An arginine projected from one of the target's helices, offering both a charged tip and a long stem that nonpolar side chains could lean against. The target was the antibiotic biosynthesis monooxygenase from Sporichthya, and the binder was a 67-residue minibinder.

Target sequence: MLLVARVPGITDPTEFQAEAEAALAALATRPGWVSGRIGRALDDPDCWVLVCEWDDVGSGRRGLTTGAVRIAIMPLMARLPNEPGTFEIVSCA

Starting binder sequence: EEKKEAKYKKFLIKFLRILKEINKREELKRGRSSSKSDDEPSSTTDEDDREYEKLLKEAEEELEKLQ

Predicted structure:
């Protein structure tokens, strides 16, 4: 499963990055985690992107609903826009 | 201090949106009607779904109390 969230309008990048890193660190402790990436738009320094990958949808769902993970991701998730995208991986190269 | 409740409310809104998106895709894969007969003894996936739906309902109720 992929989770892709574009987060525009970040005015406190140091705090945002710390919150995002803490969230990814917590998610990475759960079975089926593959990778997490924090990026910034090349043409907009206030726009960030999160790209999370799990082995499958079940792993992603279980990871996100783990009690300790929920606490750790709360600051980051509170900043997300209304429509973060979740995707089933249908092909890999 | 007061910011903590506002952040928690924002978290619940976004968390529920993500969980509902994931749950909607799983429902579409299995069709609209979930089997209820003997799910518990034979499938951990169905047990996962029930626990997940309970979490969704609890979080929705908690958000309504904050609004």
């Amino acid at each position: 499963m992929l989770l892709v969230a574009r987060v525009p309008g970040i005015t406190d990048p140091t705090e945002f990055q710390a919150e995002a890193e803490a969230a990814l660190a917590a998610l990475a402790t759960r079975p089926g985690w593959v990778s997490g990436r924090i990026g910034r738009a090349l043409d907009d320094p206030d726009c960030w992107v999160l790209v999370c990958e799990w082995d499958d949808v079940g792993s992603g769902r279980r990871g996100l609903t783990t009690g300790a993970v929920r606490i750790a991701i709360m600051p980051l998730m509170a900043r997300l826009p209304n429509e973060p995208g979740t995707f089933e991986i249908v092909s890999c190269a | 201090e007061e910011k903590k409740e506002a952040k928690y409310k924002k978290f619940l809104i976004k968390f529920l949106r993500i969980l509902k998106e994931i749950n909607k895709r799983e429902e579409l894969k299995r069709g609209r009607s979930s089997s209820k007969s003997d799910d518990e003894p034979s499938s951990t996936t169905d047990e996962d779904d029930r626990e997940y739906e309970k979490l969704l309902k609890e979080a929705e109720e908690e958000l309504e109390k904050l609004q």

That arginine, the target's Arg61, met both binder helices, while the first helix also ran across the target's Met74 and Met77. All structures and changes in binding described here were predicted by computation, not measured. Each candidate was made from the running best, initially the starting design.

Carrying Phe15 to His, Leu19 to Asn and Glu26 to Asp, the first candidate was predicted to attach much less firmly. It could not be placed reliably on the target. Binder Phe15 had rested on target Arg70 and Met77, and Leu19 on target Thr65, so polar replacements may have weakened a nonpolar seam.

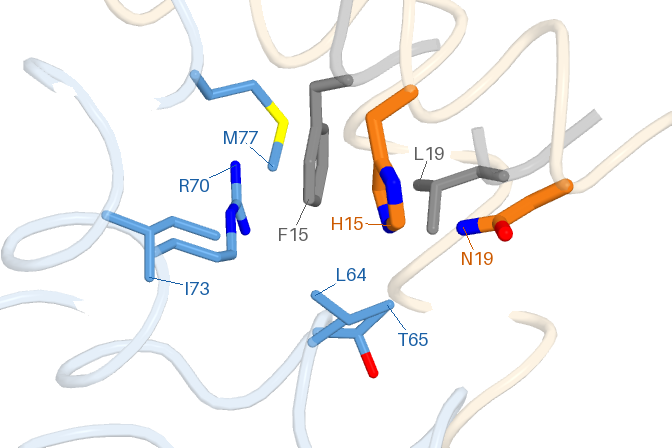
Phe15 to His and Leu19 to Asn, laid onto the earlier pose near target Thr65, Arg70 and Met77, with old side chains gray, new ones orange and target residues blue. The close-ups each come from a single predicted structure, whose polar contacts are dashed; the text counts only contacts that most of the models share.

With Phe15 to Val, Arg17 to Tyr and Arg25 to Thr, the modelled interaction was disfavoured. The pose was again uncertain, leaving the cause open, although tyrosine could hardly have copied binder Arg17's hydrogen bond to the backbone of target Asn82.

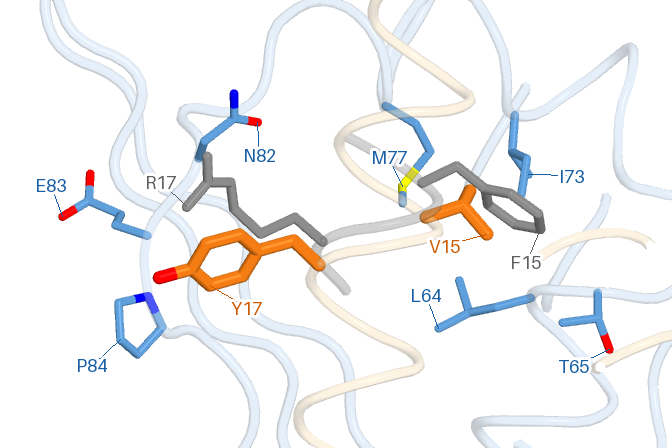
Arg17 to Tyr and Phe15 to Val, near target Met77 and Asn82.

Ile22 to Glu, Arg25 to Lys, Glu26 to Asp and Lys29 to Arg produced far looser predicted binding than the running best. No dependable pose emerged. Binder Ile22 had nestled among target Met1, Arg61 and Thr86, where burying a carboxylate was plausibly costly.

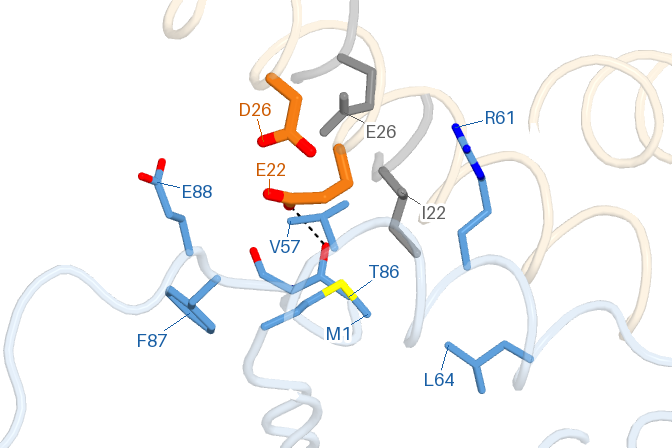
Ile22 to Glu and Glu26 to Asp, near target Met1, Val57, Arg61 and Thr86.

Carrying Lys10 to Asn, Lys14 to Gln and Leu55 to Ile, the binder was expected to attach more firmly, and it became the running best. Both lysines had simply lain against the target. Asn10 now hydrogen-bonded to the backbone of target Ala78 and Leu80, and Gln14 to target Asn82, while Ile55 stayed on target Thr65. Neutral amides seemed to suit the polar groups where this target helix gave way to a loop.

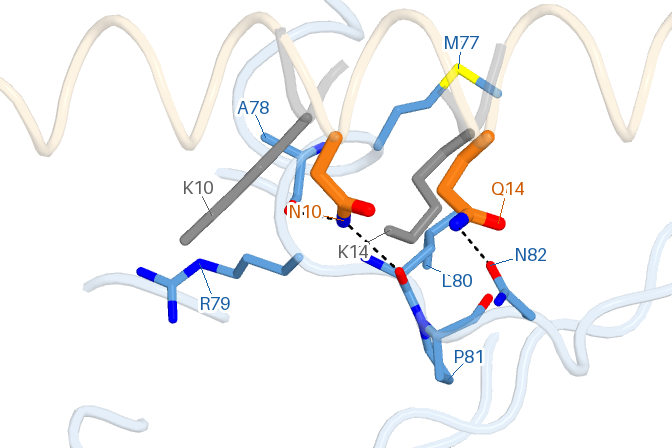
Lys14 to Gln and Lys10 to Asn, near target Ala78, Leu80 and Asn82.

In the variant with Leu19 to His and Glu21 to Asn, the computed interaction was disfavoured. His19 traded target Thr65 for Arg61. Binder Glu21 had hydrogen-bonded to target Thr86, backbone included, and the shorter asparagine apparently could not reach far enough.

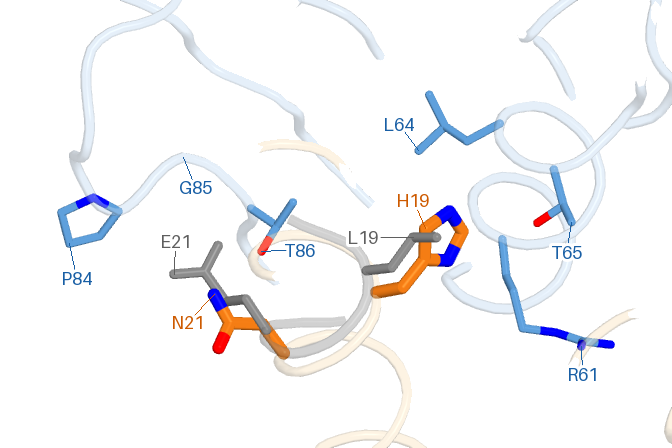
Leu19 to His and Glu21 to Asn, near target Leu64, Thr65 and Thr86.

Phe11 to Leu, Asn23 to Leu, Arg25 to Ala and Asp49 to Pro gave looser predicted binding. Leu11 kept the same neighbours, but binder positions 23 and 49 lost a hydrogen bond and a salt bridge to target Arg61, and position 25 its salt bridge to target Glu88. A new bridge from binder Glu26 to that arginine seemingly did not compensate.

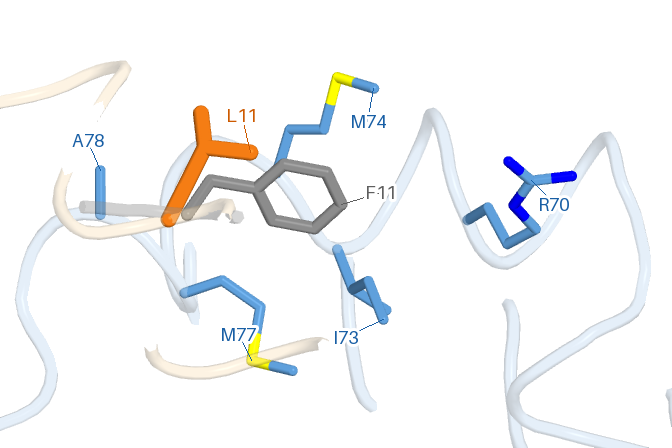
Phe11 to Leu, near target Met74, Met77 and Ala78.

With Phe11 to Ala, Leu19 to Ala, Glu21 to Tyr and Tyr52 to Glu, the binder was modelled as attaching less firmly. Glu52 gained a salt bridge to target Arg61, but Tyr21 let go of target Thr86. Ala11 still faced the target's methionines and Ala19 only grazed target Thr65, so less nonpolar surface was probably buried.

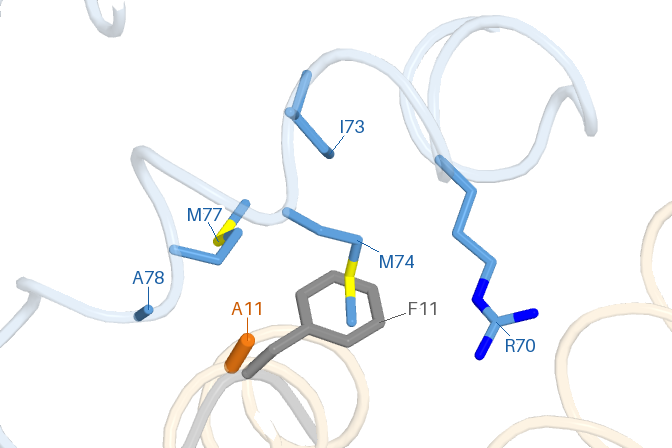
Phe11 to Ala, near target Met74, Met77 and Ala78.

Under Tyr8 to Asn, Phe15 to Tyr, Arg17 to Glu and Tyr52 to Asp, the predicted interaction was disfavoured. Tyr15 hydrogen-bonded to the backbone of target Leu64, and Asp52 paired with target Arg61. These gains were perhaps outweighed as Asn8 withdrew from target Met74 and Glu17 left the target loop containing Asn82 and Pro84.

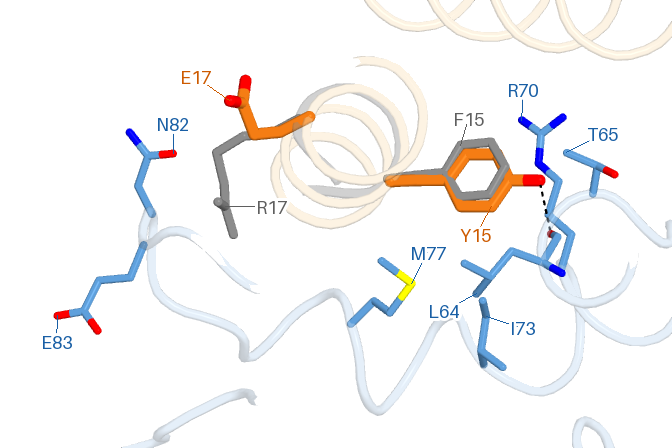
Phe15 to Tyr and Arg17 to Glu, near target Leu64, Met77 and Asn82.

Glu2 to Ala and Glu26 to Val produced tighter computed binding, and both were carried forward. Neither glutamate had held a stable contact in the running best, nor did Ala2. Val26, however, settled against target Val57 and Arg61, and binder Ile22 also reached that valine. A larger nonpolar cluster was the likely explanation.

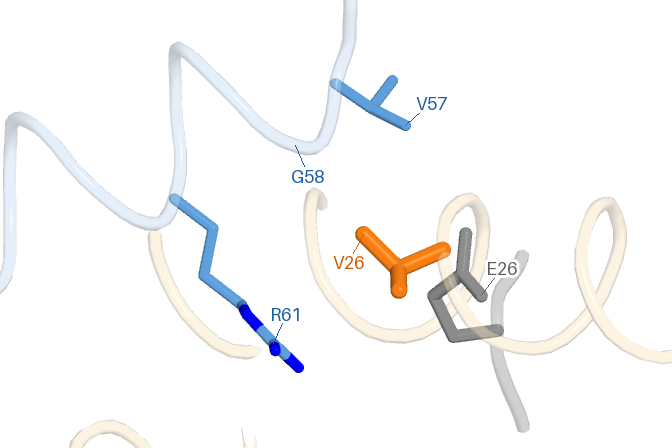
Glu26 to Val, near target Val57 and Arg61.

Carrying Ile22 to Ser and Ser42 to Glu, the binder was expected to attach much less firmly. Binder position 42 stayed clear of the target. Ser22 only brushed target Met1, Val57, Arg61 and Thr86, suggesting that it left empty a hollow the isoleucine had filled.

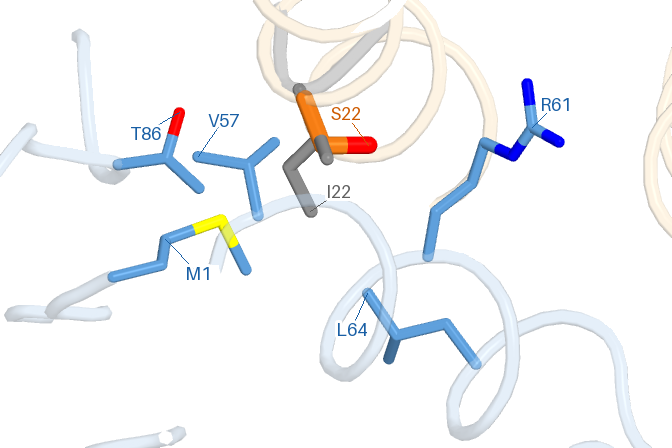
Ile22 to Ser, near target Met1, Val57, Arg61 and Thr86.

With Phe15 to Leu, Asp39 to Glu and Asp48 to Lys, the modelled interaction was strongly disfavoured. Leu15 retained target Met77 but lost Leu64, Arg70 and Ile73, while Glu39 remained off the interface. Binder Asp48 had formed a salt bridge with target Arg62, and lysine put like charges side by side. Either disruption could have mattered.

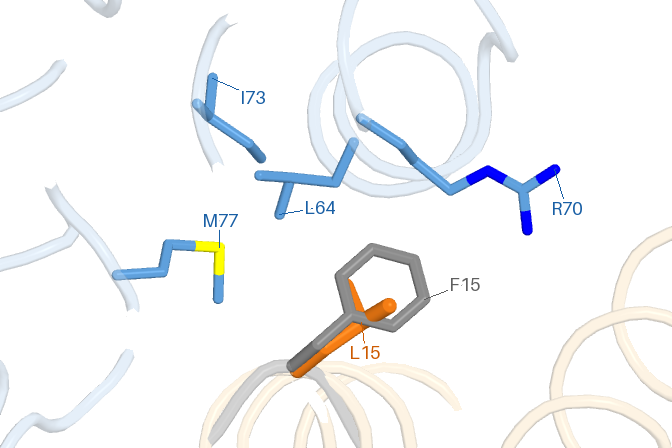
Phe15 to Leu, near target Leu64, Arg70, Ile73 and Met77.

Gln14 to Ile, Phe15 to Tyr, Ser42 to Val and Asp48 to Leu led to looser predicted binding. Ile14 spread onto target Met77, Tyr15 bonded to the backbone of target Leu64, and Val42 engaged nothing. The probable costs were the broken salt bridge to target Arg62 and the loss of binder Asn10's hydrogen bonds.

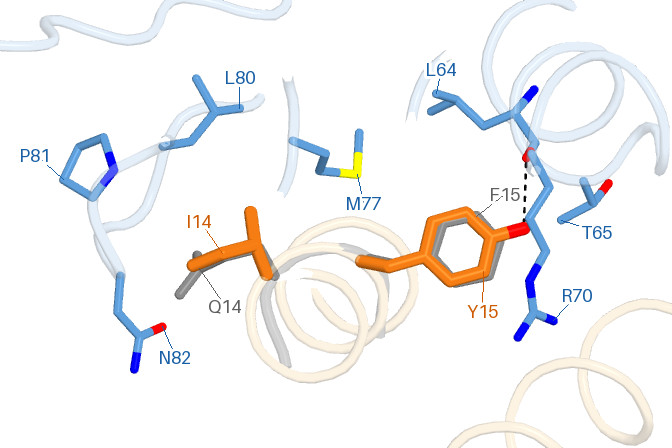
Phe15 to Tyr and Gln14 to Ile, near target Leu64, Met77 and Leu80.

Carrying Tyr8 to Arg, Leu19 to Ala, Ile22 to Phe and Val26 to Ala, the binder was computed to attach far less firmly. Arg8 stayed on target Met74, but both alanines shed contacts. Phe22 reached target Trp54 and Gly60 while leaving Val57, and binder Asn23 and Arg25 lost their polar links, as though the ring was too bulky.

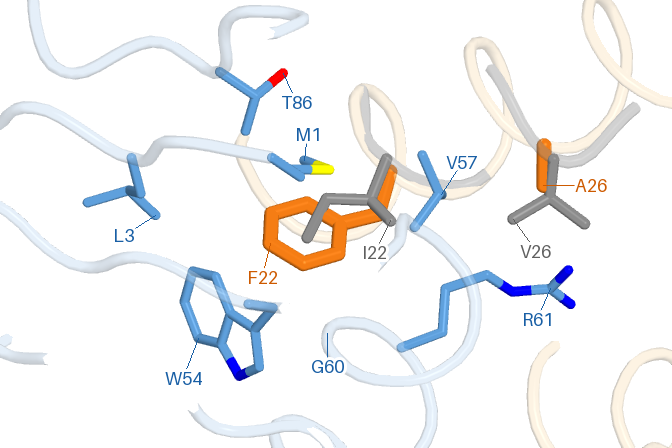
Ile22 to Phe and Val26 to Ala, near target Trp54, Val57 and Arg61.

Under Phe11 to Gln, Arg25 to Phe, Pro41 to Val and Asp49 to Glu, the predicted interaction was heavily disfavoured. Glu49 preserved the bridge to target Arg61, and Val41 skimmed target Asp56. Gln11 bonded to the backbone of target Met74 but left Met77, and Phe25 could not pair with target Glu88's charge. Both losses probably contributed.

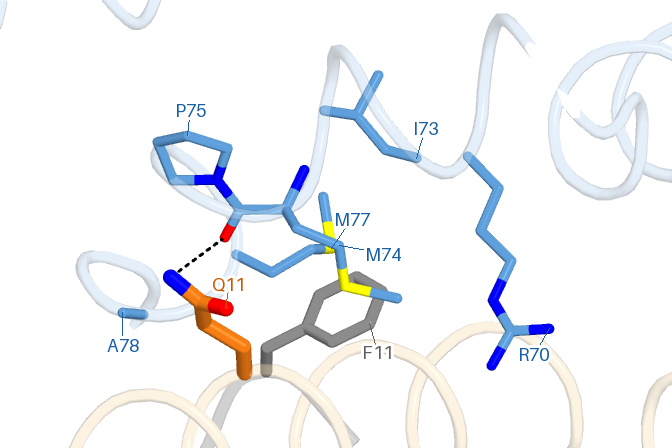
Phe11 to Gln, near target Met74, Met77 and Ala78.

Arg17 to Lys and Ile55 to Phe produced much looser modelled binding. Binder Arg17 had hydrogen-bonded to target Asn82 and the backbone of Pro81 and Glu83. Lysine kept the charge but lacked arginine's broad fan of donors, and hardly met the loop. Phe55 extended from target Thr65 to Thr66 and Gly67, so it could not be cleared of blame.

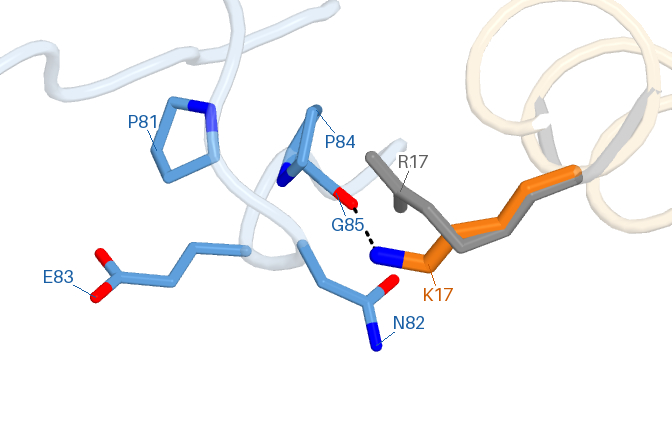
Arg17 to Lys, near target Pro81, Asn82 and Glu83.

With Phe15 to Leu, Lys29 to Glu, Glu53 to Gln and Lys54 to Arg, the binder was predicted to attach more firmly and became the running best. The contacts did not explain this: Leu15 held only target Met77, Glu29 drew back from target Val57, and Gln53 and Arg54 lay off the interface. Leu15 was evidently tolerable, which pointed to Lys48 as the likelier problem in the earlier candidate containing both.

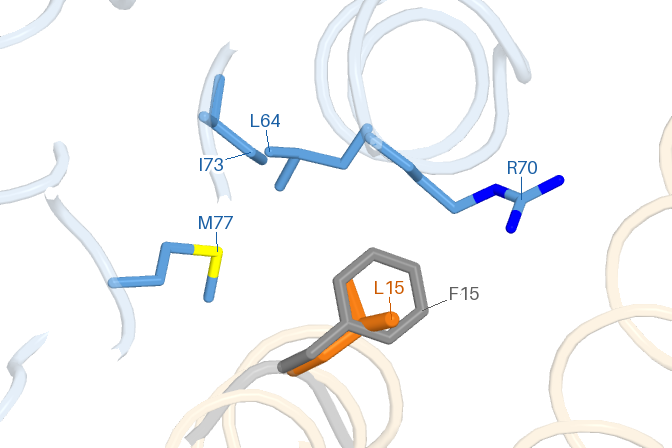
Phe15 to Leu, near target Ile73 and Met77.

In the variant with Lys7 to Thr and Arg25 to Lys, the computed interaction was disfavoured. Lys25 kept the salt bridge to target Glu88, and binder position 7 remained marginal to target Ala78. The cost may have been indirect, since binder Asn10 lost its hydrogen bonds and Ile18 slipped off target Leu3.

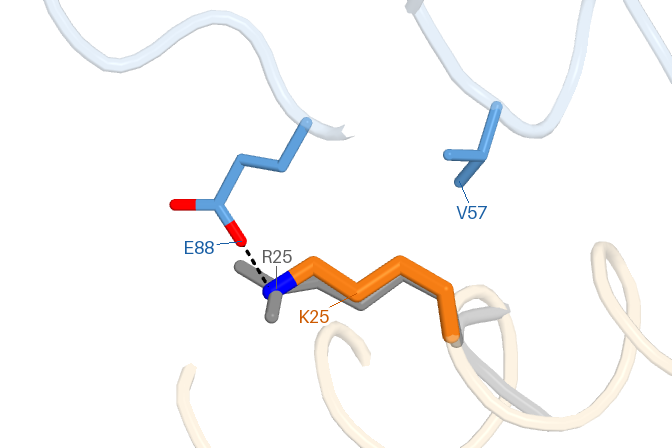
Arg25 to Lys, near target Val57 and Glu88.

Ser35 to Ala and Thr45 to Ile gave roughly equivalent predicted binding, and neither was kept. That was consistent with their having no lasting target contact before or after substitution.

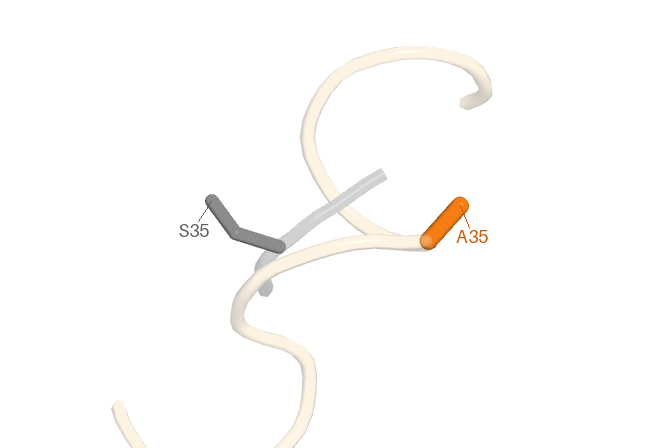
Ser35 to Ala, with the old binder laid onto the new pose and no target residue close enough to draw.

The best design overall therefore carried Ala2, Asn10, Gln14, Leu15, Val26, Glu29, Gln53, Arg54 and Ile55. Its interface was modelled with confidence, and its predicted binding was far better than the starting design's.

Final binder sequence: EAKKEAKYKNFLIQLLRILKEINKRVELERGRSSSKSDDEPSSTTDEDDREYQRILKEAEEELEKLQ

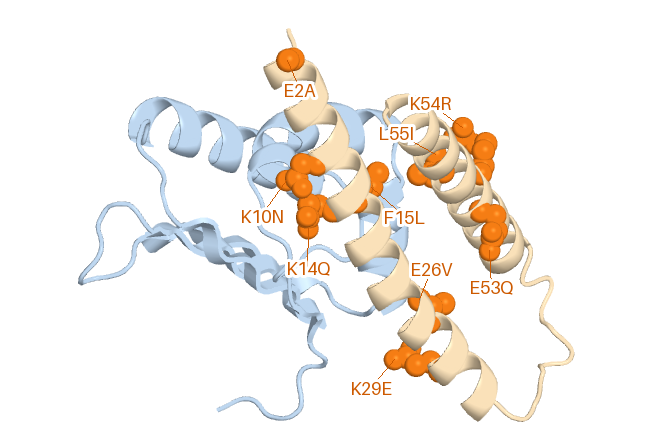
The final complex, with the target pale blue, the binder pale orange and side chains that differ from the start as orange spheres.

Because substitutions came in groups, the preferences at single positions remained inferences. The predictions favoured a nonpolar stripe on the binder's first helix: Phe11 and leucine or phenylalanine at 15 over target Met77, Ile18 on target Leu3, Leu19 on target Leu64 and Thr65, and Ile22 with Val26 against target Val57 and Arg61.

Around that stripe they favoured well-placed polar groups. Binder Asn10, Gln14 and Arg17 served the target stretch from Ala78 to Pro84, Glu21 bonded to target Thr86, and Arg25 paired with target Glu88. Binder Asn23, Asp48 and Asp49 met the target's Arg61 and Arg62. The changes to avoid, by these predictions, were polar or tiny side chains in the stripe, an aromatic ring at binder position 22, lysine in place of Arg17, and a positive charge facing target Arg62.